# Side-chain preferences of a minibinder against a molybdopterin synthase sulfur carrier

An isoleucine in the target's C-terminal tail lies against four side chains of the starting design, a 94-residue minibinder. The target is the molybdopterin synthase sulfur carrier subunit from Actinomycetes. Every structure and binding outcome described here comes from prediction rather than experiment.

Target sequence: MTIDVKLPAALASECGGARHLDVDAPPGATLADVLDQIAAAHPRLGRRLRDEAGKLRRYVNIYIGDDESRRLQGLDTPVDGKDIQILPSIAGG

Starting binder: SKYPKTEETKNATEDQLELAADLNILLERVVKKSRKDVINIMMDVMDFASGAMKKDDLIKSVRKKVKKIRKDADGKTKKMLDKFLKKLEKVARQ

Co-folded model of the target and the binder:
Amino acid sequence: MTIDVKLPAALASECGGARHLDVDAPPGATLADVLDQIAAAHPRLGRRLRDEAGKLRRYVNIYIGDDESRRLQGLDTPVDGKDIQILPSIAGG
Amino acid sequence: SKYPKTEETKNATEDQLELAADLNILLERVVKKSRKDVINIMMDVMDFASGAMKKDDLIKSVRKKVKKIRKDADGKTKKMLDKFLKKLEKVARQ
């Protein structure tokens, strides 16, 4: 199962200008699994999304479908074939 | 020291940051089926702030999404959407 990961232009610069990434997400795949695939293919983008401990950076918001991941199970959230949007948060938030 | 810009927002003006903050409030108020359109407006604002989207394209894109969201919004949210769009148009003209 292939899901779409949509990026703002500022992050797309880390993966050759691609605004959309196709990620293979088999049943049960979590957000962490998706980000692992992204980091393997695009290490610089991966480092902008998670810190050295593997935690999602505070100022990066990830939407799985129409829900923000931190309101779900965070990195452990099953993506369930839903498309993903990655957005840096605004200061203060 | 709580207003450092992130690497992704380092070129954003204070007005652009305020627009994004308003969108976070709207996201919490809109009906579930409209949430993706609000997220896409957030993406548009980020692209404008980074220089990747021109002002006329931003206004056109956001106006279309606001119109769609507005159809399902309650009265208070409709007022918030109208105020947001006016602010966006003013900011884009600067």

Each design is compared with the working design, the best one so far. Mutations always refer to the binder.

## N40W

Should N40W be made, recognition of the target is predicted to deteriorate. Asn40, in the binder's second helix, hydrogen-bonds to target Lys6, whereas tryptophan only grazes Lys6 and Gln85. The large ring seems to find little useful packing among these polar residues, and asparagine stays.

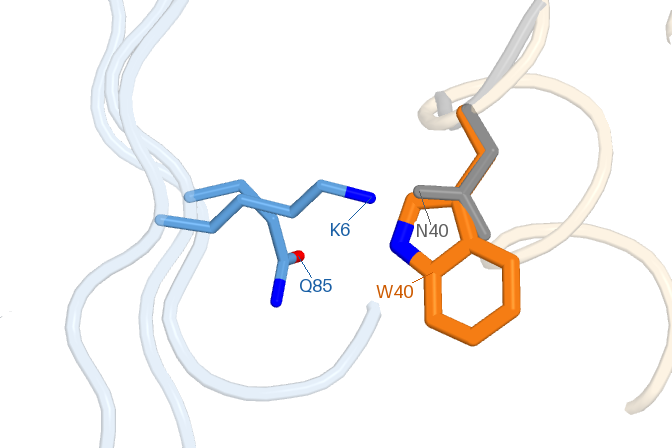
N40W beside target Lys6 and Gln85, with the old side chain in gray, the new one in orange and target residues in blue. Throughout, dashed lines are the polar contacts of just the one model drawn; the discussion ignores those that don't recur across predictions.

## E28D

E28D is likely to be neutral for predicted binding. In the first helix, either acid forms a salt bridge with target Arg71, suggesting that this pairing tolerates a shorter side chain. The working design keeps Glu28.

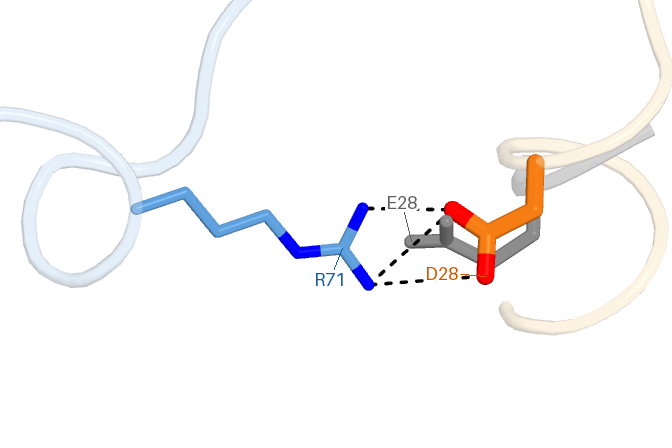
E28D beside target Arg71.

## I39V and N40D

As a result of I39V and N40D, predicted affinity decreases sharply. In the second helix, Ile39 rests on target Tyr63, Asp66 and Gln85, while binder Asn40 bonds to target Lys6. The double mutant cannot be placed reliably on the target. Reduced packing or the added charge could be responsible, and neither mutation is kept.

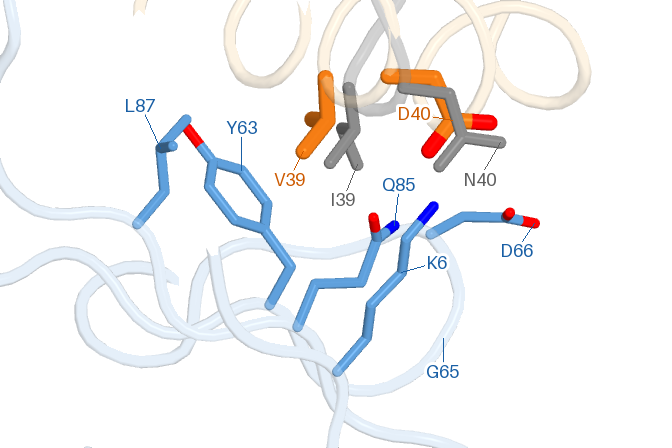
I39V and N40D among target Lys6, Tyr63, Gly65, Asp66, Gln85 and Leu87.

## A20S and R35M

The design with A20S and R35M is judged worse in predicted binding. In the first helix, serine meets target Ile90 as alanine does, but brings a hydroxyl to a nonpolar contact. In the second, methionine still touches target Asp66 but loses arginine's hydrogen bond to its backbone. Either change could account for the decline, and both are set aside.

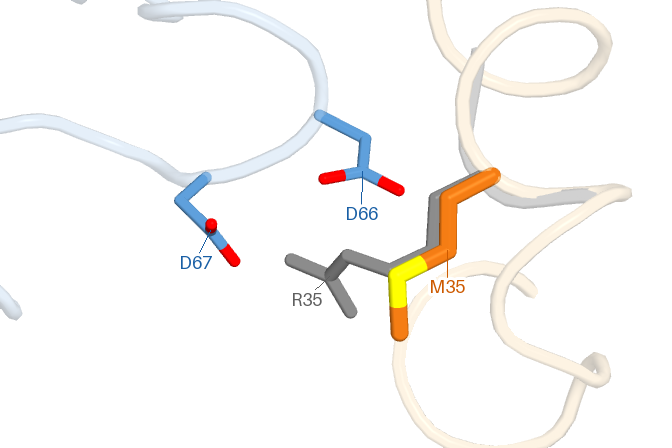
R35M beside target Asp66 and Asp67.

## D22E

Should D22E be made, recognition is expected to continue essentially unaltered. Neither acid at this first-helix position holds a lasting contact with the target. Binder Ala20 loses its packing against target Ile90 without evident cost, and the mutation is not adopted.

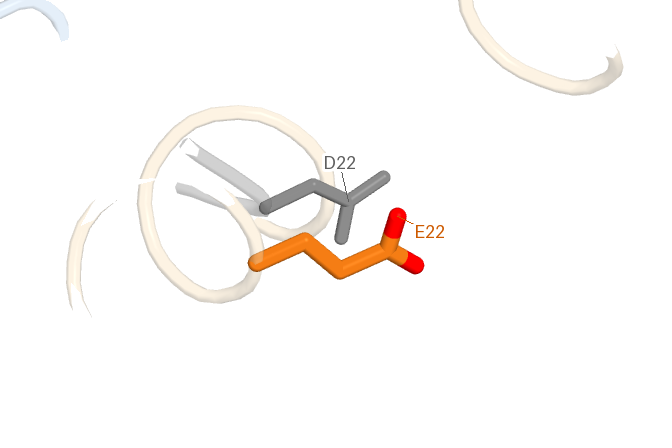
D22E, with no target residue near enough to draw.

## K36R and A52M

Together, K36R and A52M are predicted to be detrimental to binding. Position 36, in the second helix, trades packing against target Gly65 for a salt bridge with Asp66, while methionine in a binder loop firms up a marginal contact with target Ala9. Binder Lys32, however, stops packing against Asp66. Competition for that target acid is possible, but the mutations' effects cannot be separated, and both are dropped.

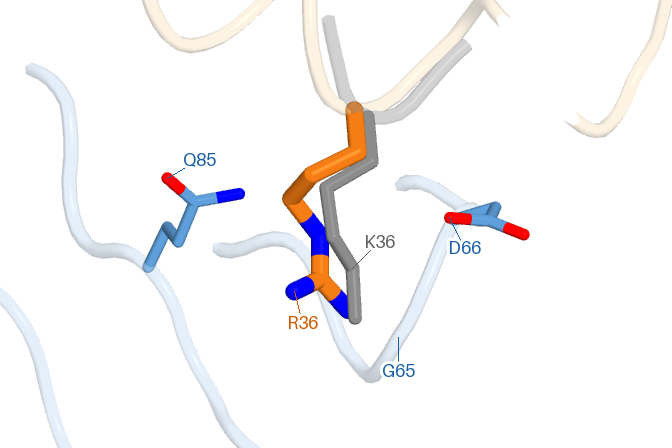
K36R beside target Gly65, Asp66 and Gln85.

## D47Y

As a result of D47Y, computed affinity falls steeply. Asp47, in the second helix, hydrogen-bonds to the backbone of target Ala9 and forms a salt bridge with target Arg19. Tyrosine merely leans on Arg19, and binder Asn40 also loses its bond to target Lys6. The bulky ring appears to offer too little in return for the polar contacts, so aspartate remains.

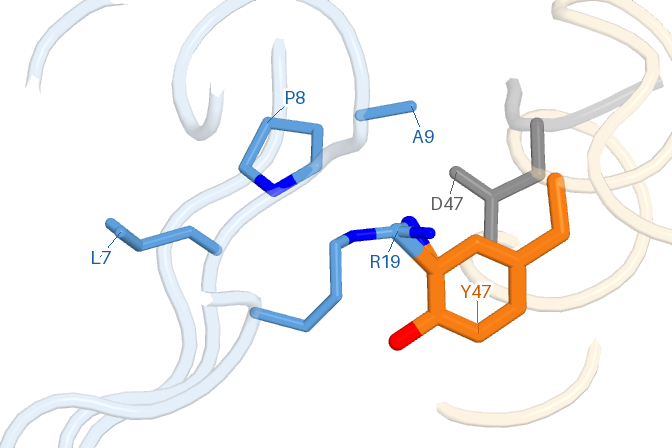
D47Y beside target Leu7, Pro8, Ala9 and Arg19.

## S50D

Set against the working design, S50D is judged better in predicted binding. Ser50, in the second helix, has no persistent target contact, and aspartate only brushes target Ala10, while the bond from binder Asn40 to target Lys6 disappears. These contacts do not explain the gain. S50D enters the working design.

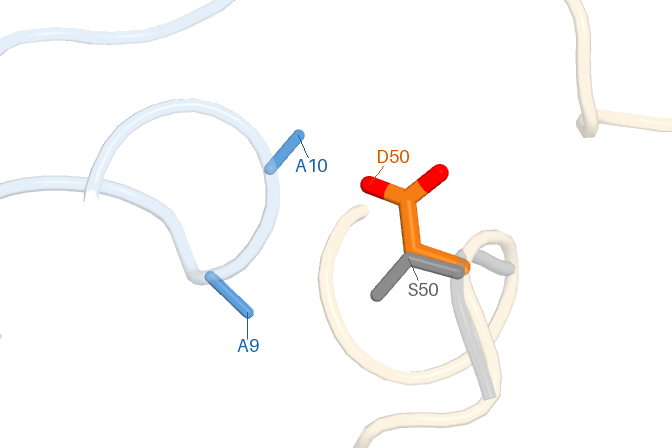
S50D beside target Ala9 and Ala10.

## E28D in the Asp50 background

Should E28D be made now, modelled recognition remains much the same. The salt bridge with target Arg71 again survives the shortening, and the working design is unchanged.

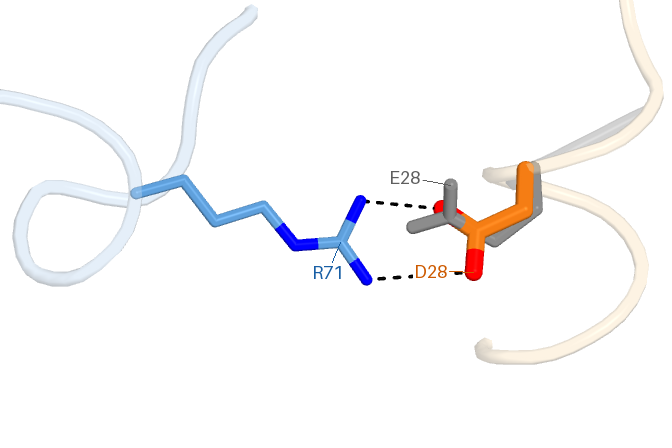
E28D with target Arg71.

## D47Y and D50V

The pair D47Y and D50V is expected to be highly detrimental to binding. It removes two second-helix acids, one bonded to target Ala9 and Arg19 and the other skimming Ala10, and no dependable binding arrangement emerges. Since D47Y alone is already very damaging in the starting design, valine's share is unclear. Both aspartates stay.

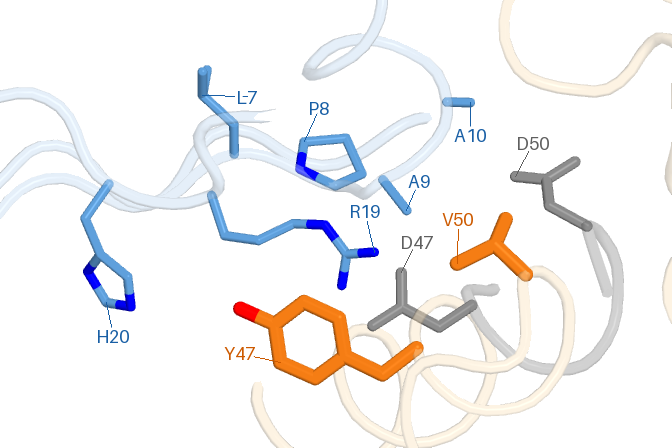
D47Y and D50V among target Leu7, Pro8, Ala9, Ala10, Arg19 and His20.

## L27Y and E28D

As a result of L27Y and E28D, predicted affinity increases. Leu27, in the first helix, lies against target Tyr63. Tyrosine preserves that contact, adds packing with target Arg71 and hydrogen-bonds to the backbone of target Asp66 and Glu68, although binder Arg35 gives up its own bond to Asp66. Binder Asp28 maintains the salt bridge with Arg71.

Because E28D alone is neutral in this background, the gain probably comes from tyrosine, whose ring and hydroxyl suit an aromatic patch bordered by accessible backbone. Both mutations are carried forward.

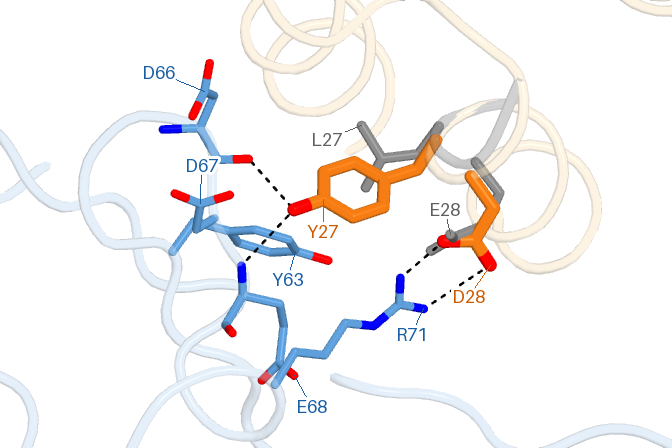
L27Y and E28D among target Tyr63, Asp66, Asp67, Glu68 and Arg71.

## K33Y

The K33Y design is judged far worse in predicted binding. Lys33, in the second helix, makes no consistent target contact, yet the mutant yields no trustworthy complex. The contacts leave this unexplained, though an effect on the binder's fold or charge is conceivable. Lysine is retained.

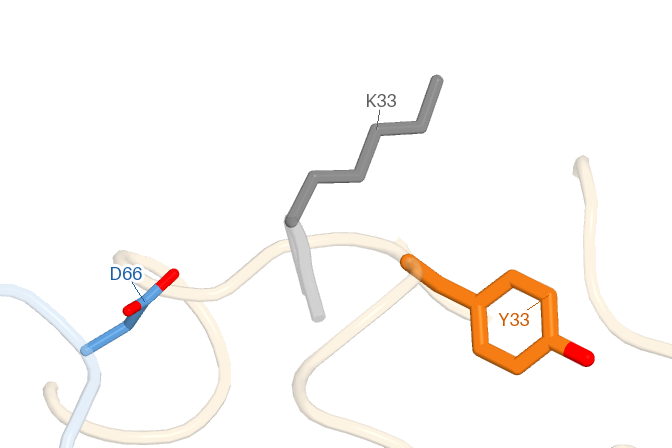
K33Y laid onto the earlier design's pose, beside target Asp66.

## A52F

Should A52F be made, recognition is predicted to stay about level. Alanine in this binder loop scarcely reaches target Ala9, whereas phenylalanine covers Ala9 and Ala10. Binder Ile39 meanwhile loses contact with target Asp66, perhaps offsetting the added packing. The mutation is left out.

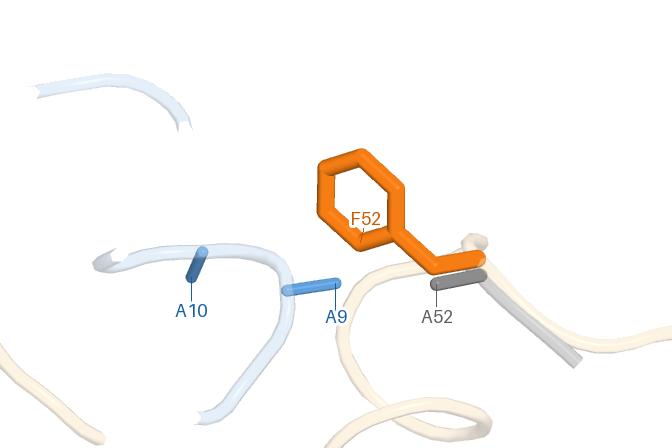
A52F beside target Ala9 and Ala10.

## T6N

Relative to the working design, T6N is expected to be neutral for binding. Both side chains, in the binder's N-terminal loop, sit against target Tyr59. Asparagine adds a hydrogen bond to the backbone of target Ser89, which may only replace a bond to water. Threonine stays.

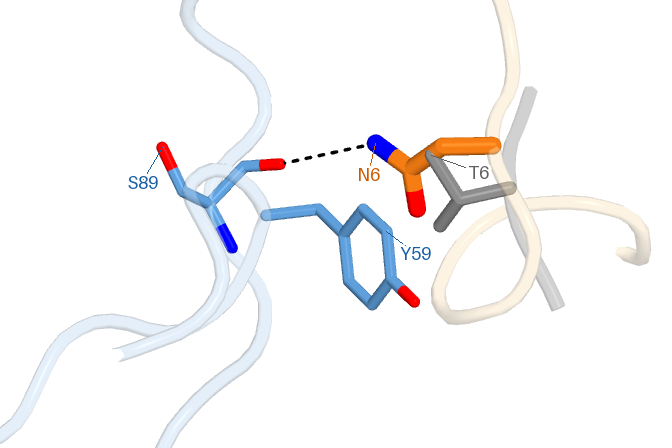
T6N beside target Tyr59 and Ser89.

## E8L

As a result of E8L, modelled affinity rises. Glu8, in the same loop, forms a salt bridge with target Arg48 and touches Pro88. Leucine instead nestles among target Leu11, Tyr59 and Pro88, while binder Glu7 takes over the salt bridge and hydrogen-bonds to Tyr59. The loop thus seems to gain hydrophobic packing without sacrificing its charge pair. Binder Asp50 slips away from target Ala10, and E8L joins the working design.

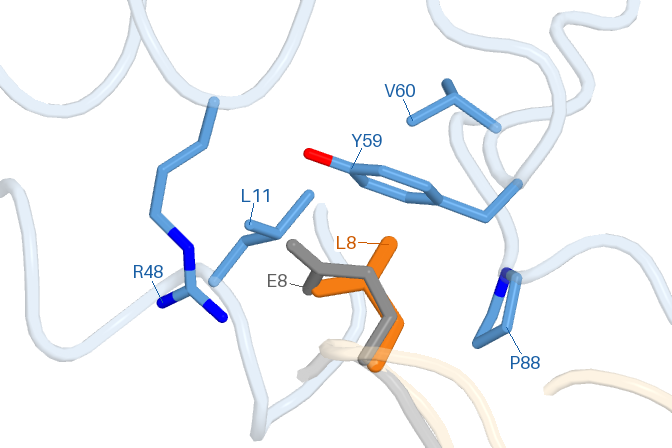
E8L among target Leu11, Arg48, Tyr59, Val60 and Pro88.

## K2M

The K2M design is judged about equivalent in predicted binding. Lys2, near the binder's N-terminus, just skims target Ala91, and methionine finds no regular partner. The position appears peripheral, and the mutation is not kept.

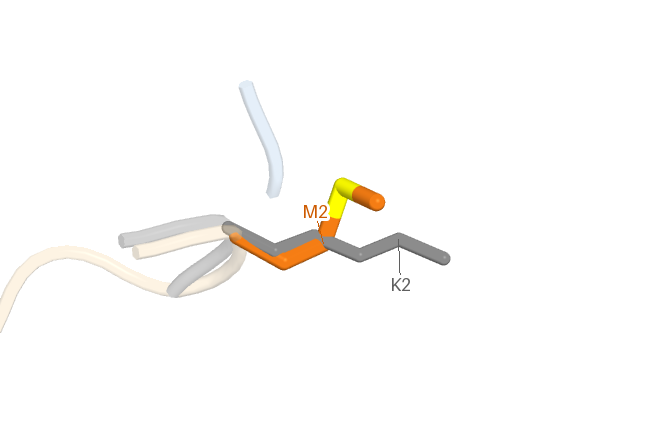
K2M, with no target residue near enough to draw.

## D47L

Should D47L be made, recognition is expected to hold. Leucine forfeits aspartate's hydrogen bond and salt bridge but lies against target Pro8, Ala9 and Arg19. Binder Asp50 now contacts target Ala9 and bonds to the backbone of Ala10, while binder Glu7 loses packing with target Arg48. The new contacts plausibly compensate for the old. The contrast with D47Y may reflect shape or background, since neither tyrosine design has Asp50. The working design keeps Asp47.

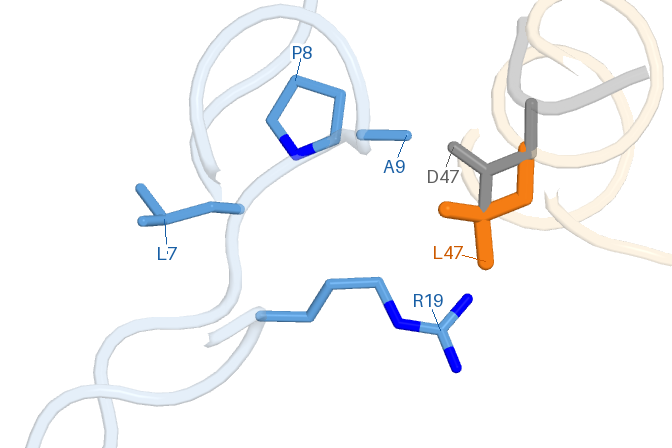
D47L beside target Leu7, Pro8, Ala9 and Arg19.

## E8L, L27Y, E28D and S50D together

The best design overall carries these four mutations, and its predicted binding is far better than that of the start, with a confidently modelled interface.

Final binder: SKYPKTELTKNATEDQLELAADLNILYDRVVKKSRKDVINIMMDVMDFADGAMKKDDLIKSVRKKVKKIRKDADGKTKKMLDKFLKKLEKVARQ

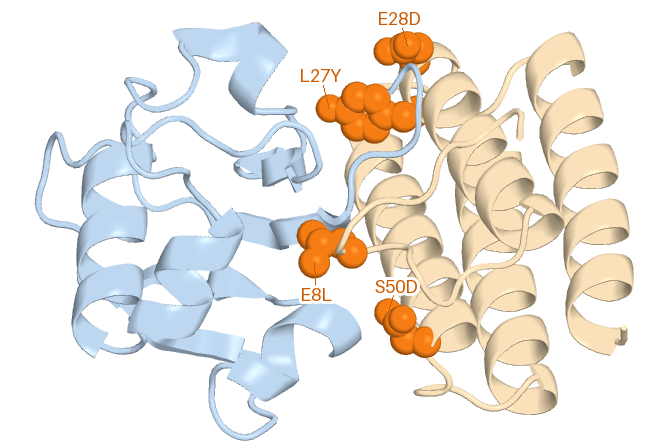
The final complex, with the target in pale blue, the binder in pale orange and side chains that differ from the start as orange spheres.

The predictions favor a hydrophobic core with polar partners around it. Binder Ile39, Met42, Met43 and Met46 cover the target surface around Tyr63, Leu87, Pro8 and Pro88, although the methionines are never varied. Leucine at binder position 8 suits the target's Leu11, Tyr59 and Pro88 patch, and tyrosine at 27 appears to join packing against target Tyr63 with backbone hydrogen bonds.

Around this core, binder Glu7 pairs with target Arg48, either acid at 28 with target Arg71, and binder Lys32 with target Asp66 and Asp67. Aspartate is preferred to serine at 50, and in its presence position 47 accepts aspartate or leucine opposite target Arg19. The predictions disfavor large aromatics at binder positions 33, 40 and 47, along with the pairs I39V/N40D, A20S/R35M and K36R/A52M.